# Side-chain substitutions in a nanobody against a Ruegeria DUF2188 protein

The target was a DUF2188 domain-containing protein from Ruegeria, possibly just one domain of it, and the binder was a 120-residue nanobody. The structures and binding effects described here all came from computation, not measurement.

Target sequence: MSDKCKSELVDGYRFEIEIYRLDNQNKWTLKAVDCKDASYGWDDKFVSDQEALSAAIEILNNEGALGFMGKDTKP

Starting nanobody: QVQLQESGGGSVQAGGSLRLSCVASGSISSFYRMDWYRQAPGKQRELVAGIFSFGLIAYGDFVKGRFTISRDNAKNTVYLQMDSLKPEDTAVYYCAAIKSRSSGGEYDYWGHGTQVTVSS

Co-folded model of the target and the binder:
């Protein structure tokens, strides 16, 4: 298994980006973990780890951290 | 005004499975995201799972592959399949929705909740 990890700050919130490929696969899987330890999975696989990393950074910046995590409010 | 109604809760033994449904009174195809939250007595409400309009899926750390969120836009329904249930999964489960990306993470709609009880 091959993997790469990168820590990113978005709006002051830390996200851990994990990109990995099992030995029997020809494409890369993208996962992110937010500062509350929620994990985010993409359905799409990526041809390269560079494409996976770029996709993660783009969506985190486009959606913003609070849009991504949702605000933790009571009903 | 959209109403969310949860169903599928109940009592099961540890190791069992339940499937929760959240039916919306209107179209969900344009909603930015729909989530499941849970709250046990004396605890803070916590994210269980969420699904974004663009297909991204989130899970809380305690899920560890045991739960699966999905949605059916034609039925205006979001599901939570819960497998390998543990007593610590005992809680009221709430469906919630964010209508628009411009809401900045604010939830526009909450369901009334459905009780899940897991016995050892």
């Amino acid at each position: 298994m091959s993997d790469k990890c990168k820590s990113e700050l978005v709006d002051g919130y830390r996200f851990e980006i994990e990109i990995y490929r099992l030995d029997n696969q020809n494409k890369w899987t993208l996962k992110a973990v937010d500062c509350k330890d929620a994990s985010y999975g993409w359905d799409d696989k990526f041809v390269s780890d560079q494409e996976a990393l770029s996709a993660a950074i783009e969506i985190l910046n486009n959606e913003g951290a609070l849009g991504f995590m949702g605000k933790d409010t009571k009903p | 005004q959209v109403q969310l109604q949860e169903s599928g809760g109940g009592s099961v033994q540890a190791g069992g499975s339940l499937r929760l449904s959240c039916v919306a009174s209107g179209s969900i195809s344009s909603f930015y995201r729909m989530d499941w939250y849970r709250q046990a007595p004396g605890k803070q409400r916590e994210l269980v799972a969420g699904i974004f309009s663009f297909g991204l899926i989130a899970y809380g750390d305690f899920v560890k592959g045991r739960f699966t969120i999905s949605r059916d836009n034609a039925k205006n329904t979001v599901y939570l399949q819960m497998d390998s249930l543990k007593p610590e999964d005992t809680a009221v489960y709430y469906c919630a929705a964010i209508k628009s990306r411009s809401s900045g993470g604010e939830y526009d709609y909450w369901g009334h909740g459905t009780q899940v009880t897991v016995s050892s």

The target's site comprised a strand from D37 to W42, helical residues including I59, E63, G67 and F68, and a loop from G70 to P75. The nanobody's CDR2 lay along the strand, CDR1 met the helical region, and CDR3 reached both that region and the loop. Numbering runs sequentially along each chain, without an antibody scheme. Substituted positions always belong to the binder.

## 1. Positions 56 and 107

This variant changed L to F at position 56 and Y to S at position 107. L56 had rested against target Y40, G41, W42 and F68, and Y107 against target G70.

With both present, the predicted hold on the target loosened greatly, so the starting design stayed. No reliable pose emerged, and neither substitution could be singled out.

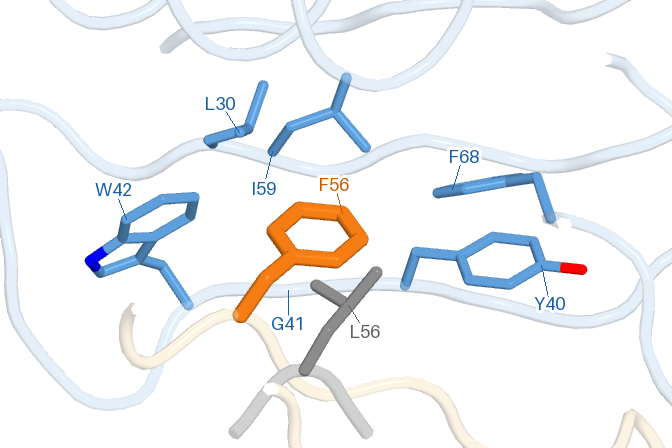
L to F at position 56 near target Y40, W42 and F68, with the old side chain gray, the new one orange and target residues blue. The close-ups each come from a single predicted structure, whose polar contacts are dashed; the discussion ignores those that don't recur across predictions.

## 2. Positions 52 and 101

The substitutions were F to I at position 52 and R to K at position 101. F52 had contacted target Y40 and F68, while R101 had a salt bridge to target E63 and a hydrogen bond to the target's N62 backbone.

Predicted affinity was far lower, and the pair was dropped. The binder could not be placed with confidence, although hydrophobicity and charge had both been conserved.

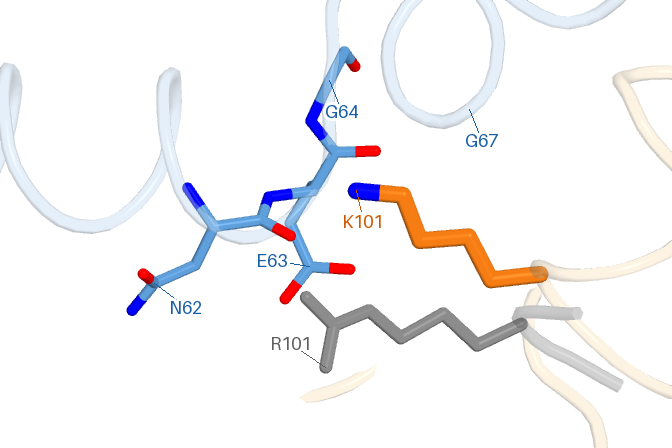
R to K at position 101 near target N62 and E63, with the variant laid onto the earlier pose.

## 3. Position 56

L to I at position 56 altered the side chain lying against target Y40, G41, W42 and F68.

The modelled interface was better, making this the best design so far. I56 kept the aromatic neighbours and traded target G41 for I59. Isoleucine matches leucine in size but branches nearer the backbone, a shape that probably suited this hydrophobic patch.

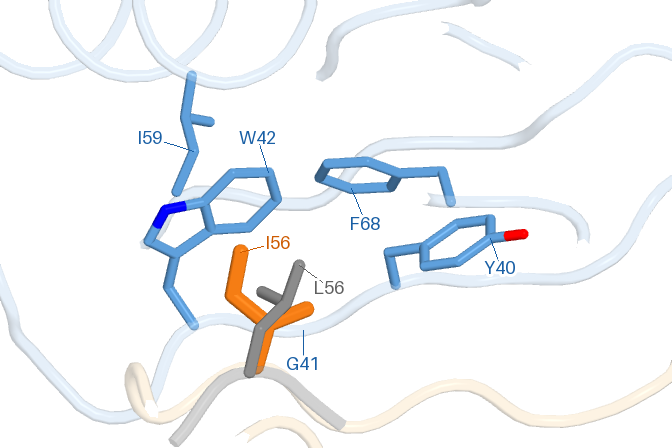
L to I at position 56 among target Y40, W42, I59 and F68.

## 4. Positions 58 and 104

This variant combined A to I at position 58 with G to R at position 104. A58 had sat against target Y40, and G104 had grazed target L66 and K71.

Predicted affinity fell sharply, and neither was kept. I58 added target A38, while R104 met target G67 and hydrogen-bonded to the target's E63 backbone. However, binder F52 lost target Y40, and binder G105 and E106 lost their backbone bond and packing, respectively, with target K71. The added bulk may have displaced these contacts.

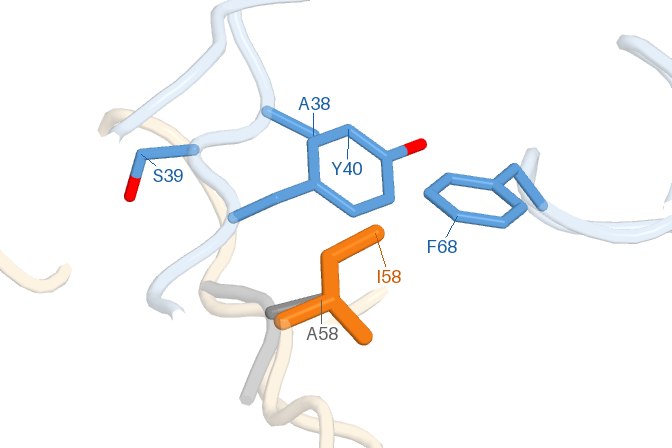
A to I at position 58 beside target A38 and Y40.

## 5. Positions 32 and 104

The substitutions were Y to W at position 32 and G to F at position 104. Y32 had both hydrogen-bonded to and leaned on target E63, while G104 had brushed target L66 and K71.

With these rings in place, the predicted hold loosened, and the variant was set aside. W32 kept the hydrogen bond without the packing, F104 only skimmed target K71, and binder E106 stopped packing there. The larger side chains apparently found little to fill.

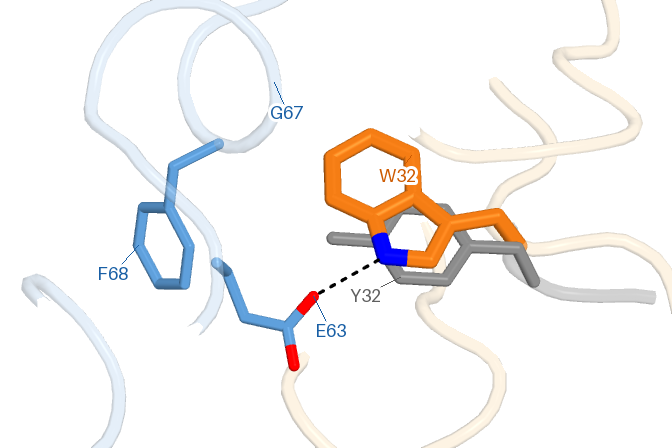
Y to W at position 32 near target E63, G67 and F68.

## 6. Positions 54 and 101

This variant changed F to N at position 54 and R to P at position 101. F54 had covered target I59 and E63, and R101 had bonded to target E63 and the N62 backbone.

Predicted affinity was higher, and the pair entered the best design so far. N54 only grazed target I59, and P101 rested against target E63. Binder I56 lost target I59, and binder R33 lost a hydrogen bond to the target's G67 backbone. The contacts did not explain the gain, though proline may have stiffened CDR3.

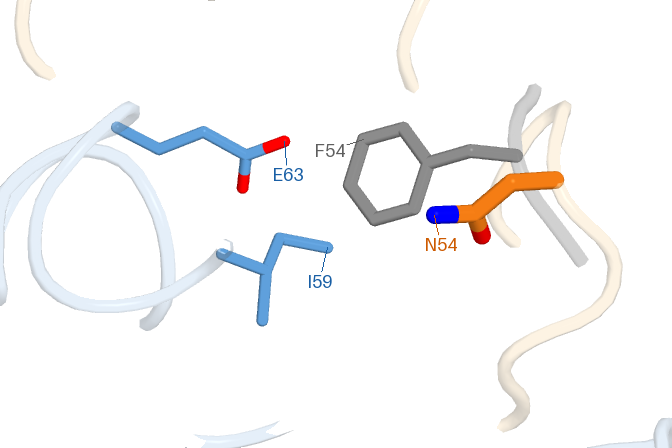
F to N at position 54 near target I59 and E63.

## 7. Position 57

I to L at position 57 changed a residue whose backbone hydrogen-bonded to that of target G41.

The modelled interface was about as good, and I57 stayed. L57 kept the bond, although binder R45 lost its own to the target's T73 backbone. A main-chain contact plausibly tolerated either side chain.

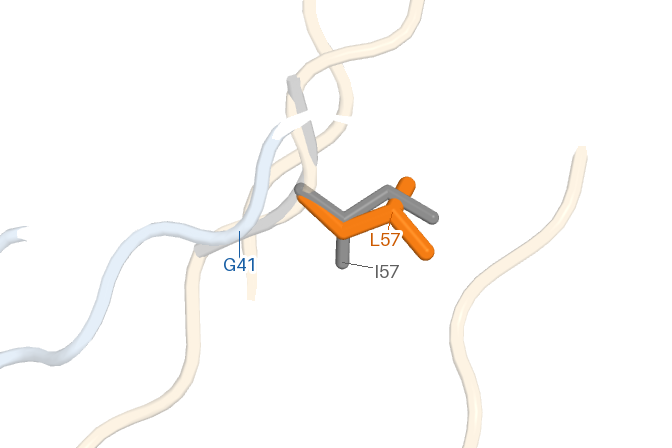
I to L at position 57 beside target G41.

## 8. Positions 58 and 59

The substitutions were A to T at position 58 and Y to L at position 59. A58 had touched target Y40, and Y59 had paired backbones with target S39.

Predicted affinity dropped steeply, and both were discarded. No dependable pose remained. Either might have disturbed CDR2's alignment with the target strand.

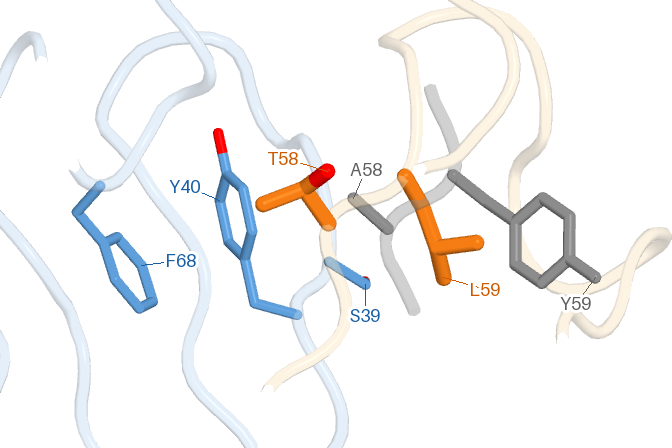
A to T at position 58 and Y to L at position 59 near target S39 and Y40.

## 9. Positions 56 and 104

This variant combined I to L at position 56 with G to T at position 104. I56 had contacted target Y40, W42 and F68, while G104 had skimmed target L66, G67 and K71.

With this pair, the predicted hold weakened greatly, so it was dropped. The pose was uncertain. Restoring leucine undid an earlier gain, but threonine may also have contributed.

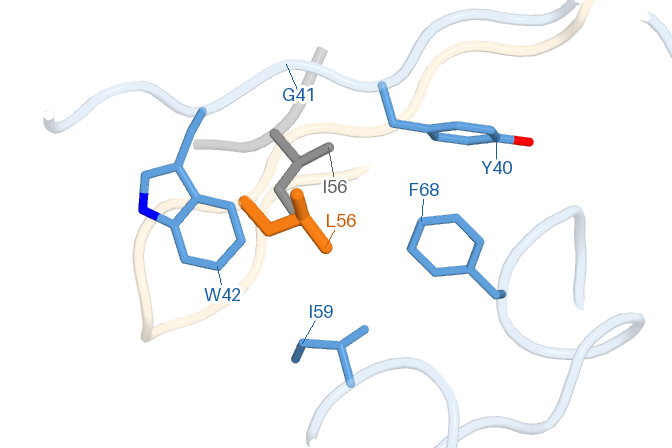
I to L at position 56 among target Y40, W42 and F68.

## 10. Position 104

G to N at position 104 added a small polar side chain where glycine had brushed target L66, G67 and K71.

Predicted affinity was about the same, and G104 stayed. N104 grazed target L66 and K71, while binder E106 lost its packing against the latter. Glycine therefore seemed dispensable at this peripheral position.

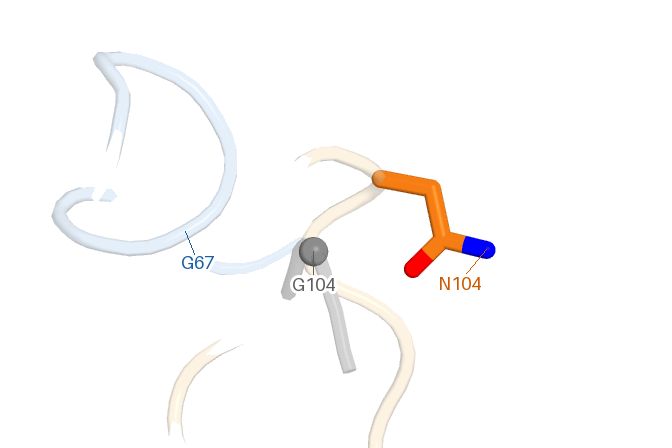
G to N at position 104 near target G67.

## 11. Position 107

Y to E at position 107 replaced a ring that had lain against target G70 and K71.

The modelled interface was far worse, and Y107 was retained. E107 made no lasting contact, and the pose shifted. Binder Y37 and I98 now met target K71, but binder G105 lost its backbone bond and E106 its packing there, and binder R45 released target T73. The ring had probably steadied the binder against the target loop.

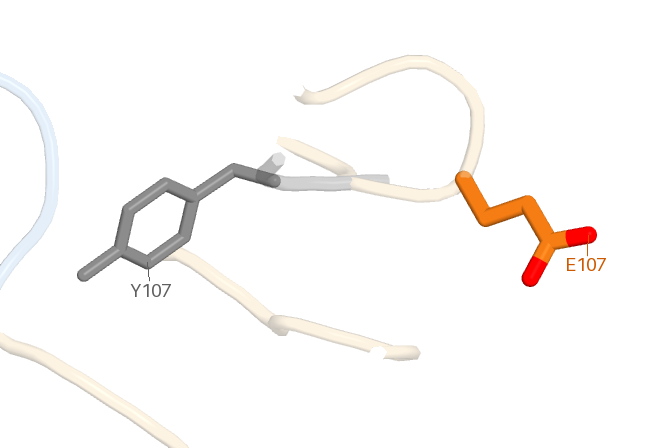
Y to E at position 107, with the old binder laid onto the new pose and no target residue near enough to draw.

## 12. Positions 56 and 106

The substitutions were I to S at position 56 and E to L at position 106. I56 had nestled against target Y40, W42 and F68, and E106 had formed a salt bridge with target K71.

Predicted affinity fell a long way, and neither was kept. No trustworthy pose resulted. Losing hydrophobic bulk, a charge pair or both could have been responsible.

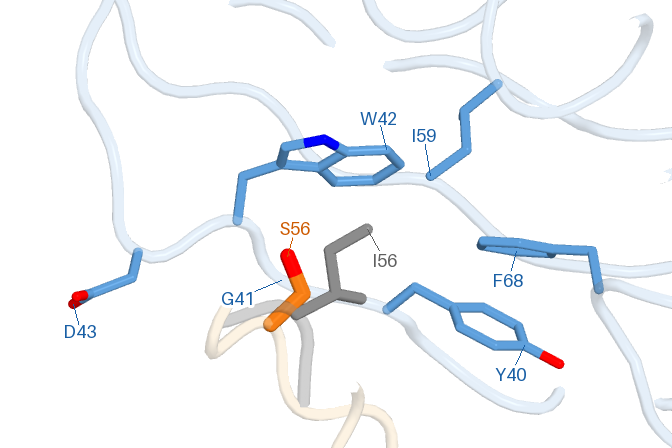
I to S at position 56 near target Y40, W42 and F68, with the variant laid onto the earlier pose.

## 13. Positions 32 and 98

This variant changed Y to R at position 32 and I to M at position 98. Y32 had hydrogen-bonded to and pressed against target E63, whereas I98 had no stable target contact.

With both present, the predicted hold tightened, giving a new best design so far. R32 formed a salt bridge with target E63, and M98 lightly touched target G67 and G70. Binder R45 lost a salt bridge to target D72, and binder E106 its packing against target K71. Pairing with the glutamate was a plausible benefit, but was not tested alone.

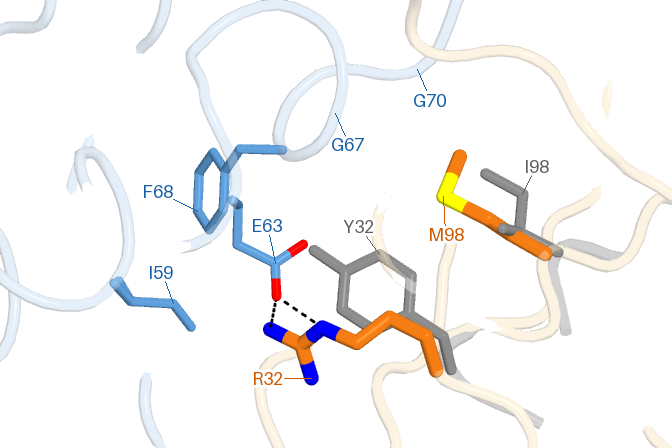
Y to R at position 32 and I to M at position 98 near target E63, G67 and G70.

## 14. Positions 98 and 103

The substitutions were M to Q at position 98 and S to Y at position 103. M98 had grazed target G67 and G70, and S103 target L66 and G67.

Predicted affinity was lower, and the pair was dropped. Q98 brushed only target G67. Y103 bonded backbones with that glycine and leaned on target E63, where binder R32 lost its packing. The tyrosine may have competed with the arginine for space.

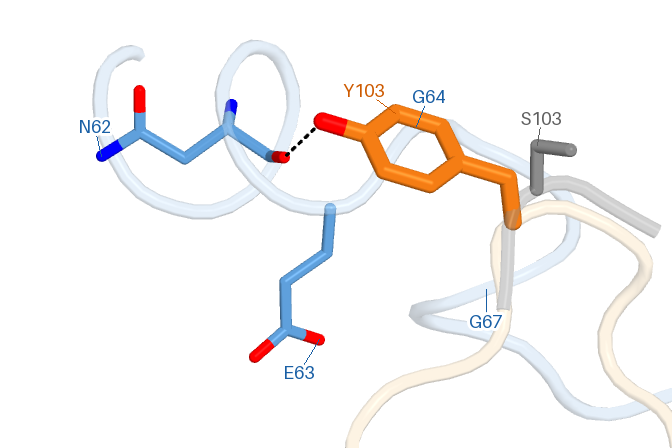
S to Y at position 103 near target E63 and G67.

## 15. Position 56

I to V at position 56 shortened the side chain touching target Y40 and W42.

The modelled interface was worse, so I56 stayed. V56 touched the same residues but, being one carbon smaller, probably filled the space less completely.

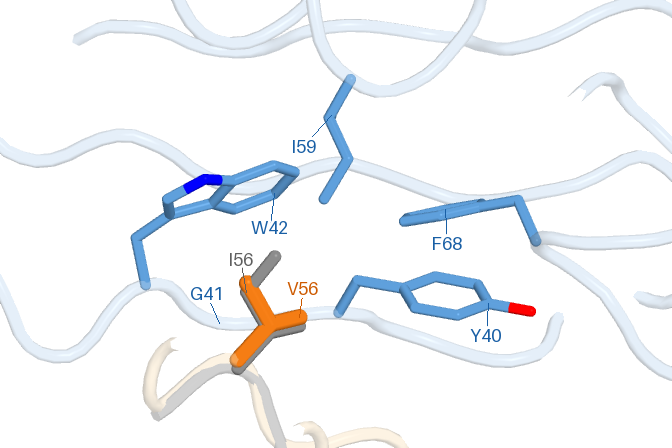
I to V at position 56 beside target Y40 and W42.

## 16. Positions 33 and 102

This variant combined R to I at position 33 with S to N at position 102. R33 had hydrogen-bonded to the target's F68 backbone, and S102 had skimmed target E63, L66 and G67.

Predicted affinity plunged, and both were discarded. The binder's placement was unreliable. Isoleucine's side chain cannot donate a hydrogen bond, a possible cause, though N102 was not cleared.

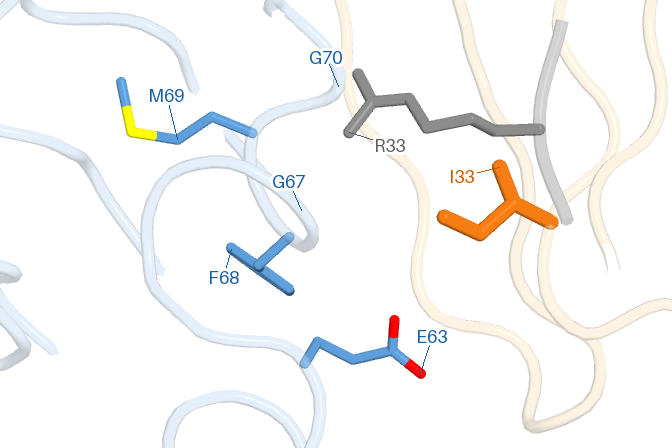
R to I at position 33 near target G67 and F68.

## 17. Position 107

Y to S at position 107 removed the ring resting on target G70.

With serine there, the predicted hold loosened, and Y107 stayed. S107 made no persistent contact, and binder W110 lost target P75. As with glutamate, the likely cost was losing a broad surface against the exposed glycine backbone.

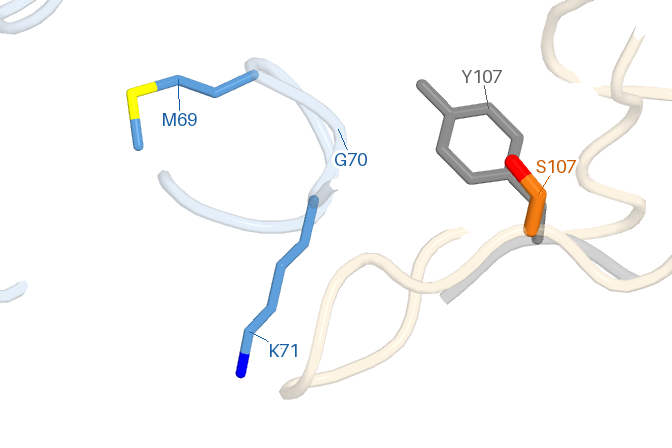
Y to S at position 107 near target G70 and K71.

## 18. Positions 54 and 58

The substitutions were N to R at position 54 and A to N at position 58. N54 had grazed target I59, and A58 had sat against target Y40.

Predicted affinity was far lower, and neither was kept. No convincing pose emerged. Every enlargement of A58 had fared badly, suggesting limited room, but each came with another substitution.

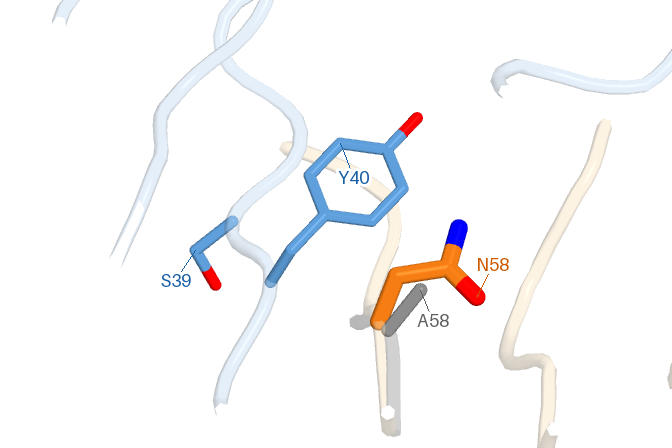
A to N at position 58 beside target S39 and Y40.

## What the predictions favored

The best design overall was variant 13, carrying R32, N54, I56, M98 and P101. Its interface was confidently modelled, and its predicted binding was far better than the start's.

Final nanobody: QVQLQESGGGSVQAGGSLRLSCVASGSISSFRRMDWYRQAPGKQRELVAGIFSNGIIAYGDFVKGRFTISRDNAKNTVYLQMDSLKPEDTAVYYCAAMKSPSSGGEYDYWGHGTQVTVSS

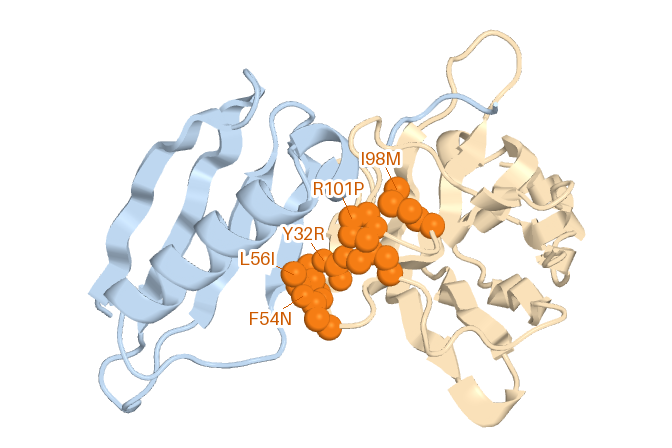
The final complex, with the target pale blue, the binder pale orange and substituted side chains as orange spheres.

Along the target strand, the predictions favored isoleucine at binder position 56 against target Y40 and W42, over both leucine and valine. Binder F52 and the small A58 also met target Y40, while binder I57 and Y59 supplied backbone bonds to target G41 and S39.

In the helical region, they favored binder R32 and P101 against target E63, each gained as part of a pair, with binder R33 bonding to the target's F68 backbone. At the target loop, they favored the ring of binder Y107 over target G70, alongside binder G105's backbone bond to target K71 and binder W110 against target K74 and P75.

The clearest things to avoid were shrinking position 56 and putting serine or glutamate at position 107. Enlarging A58 or replacing R33 or F52 also looked unfavorable, on the weaker evidence of paired substitutions.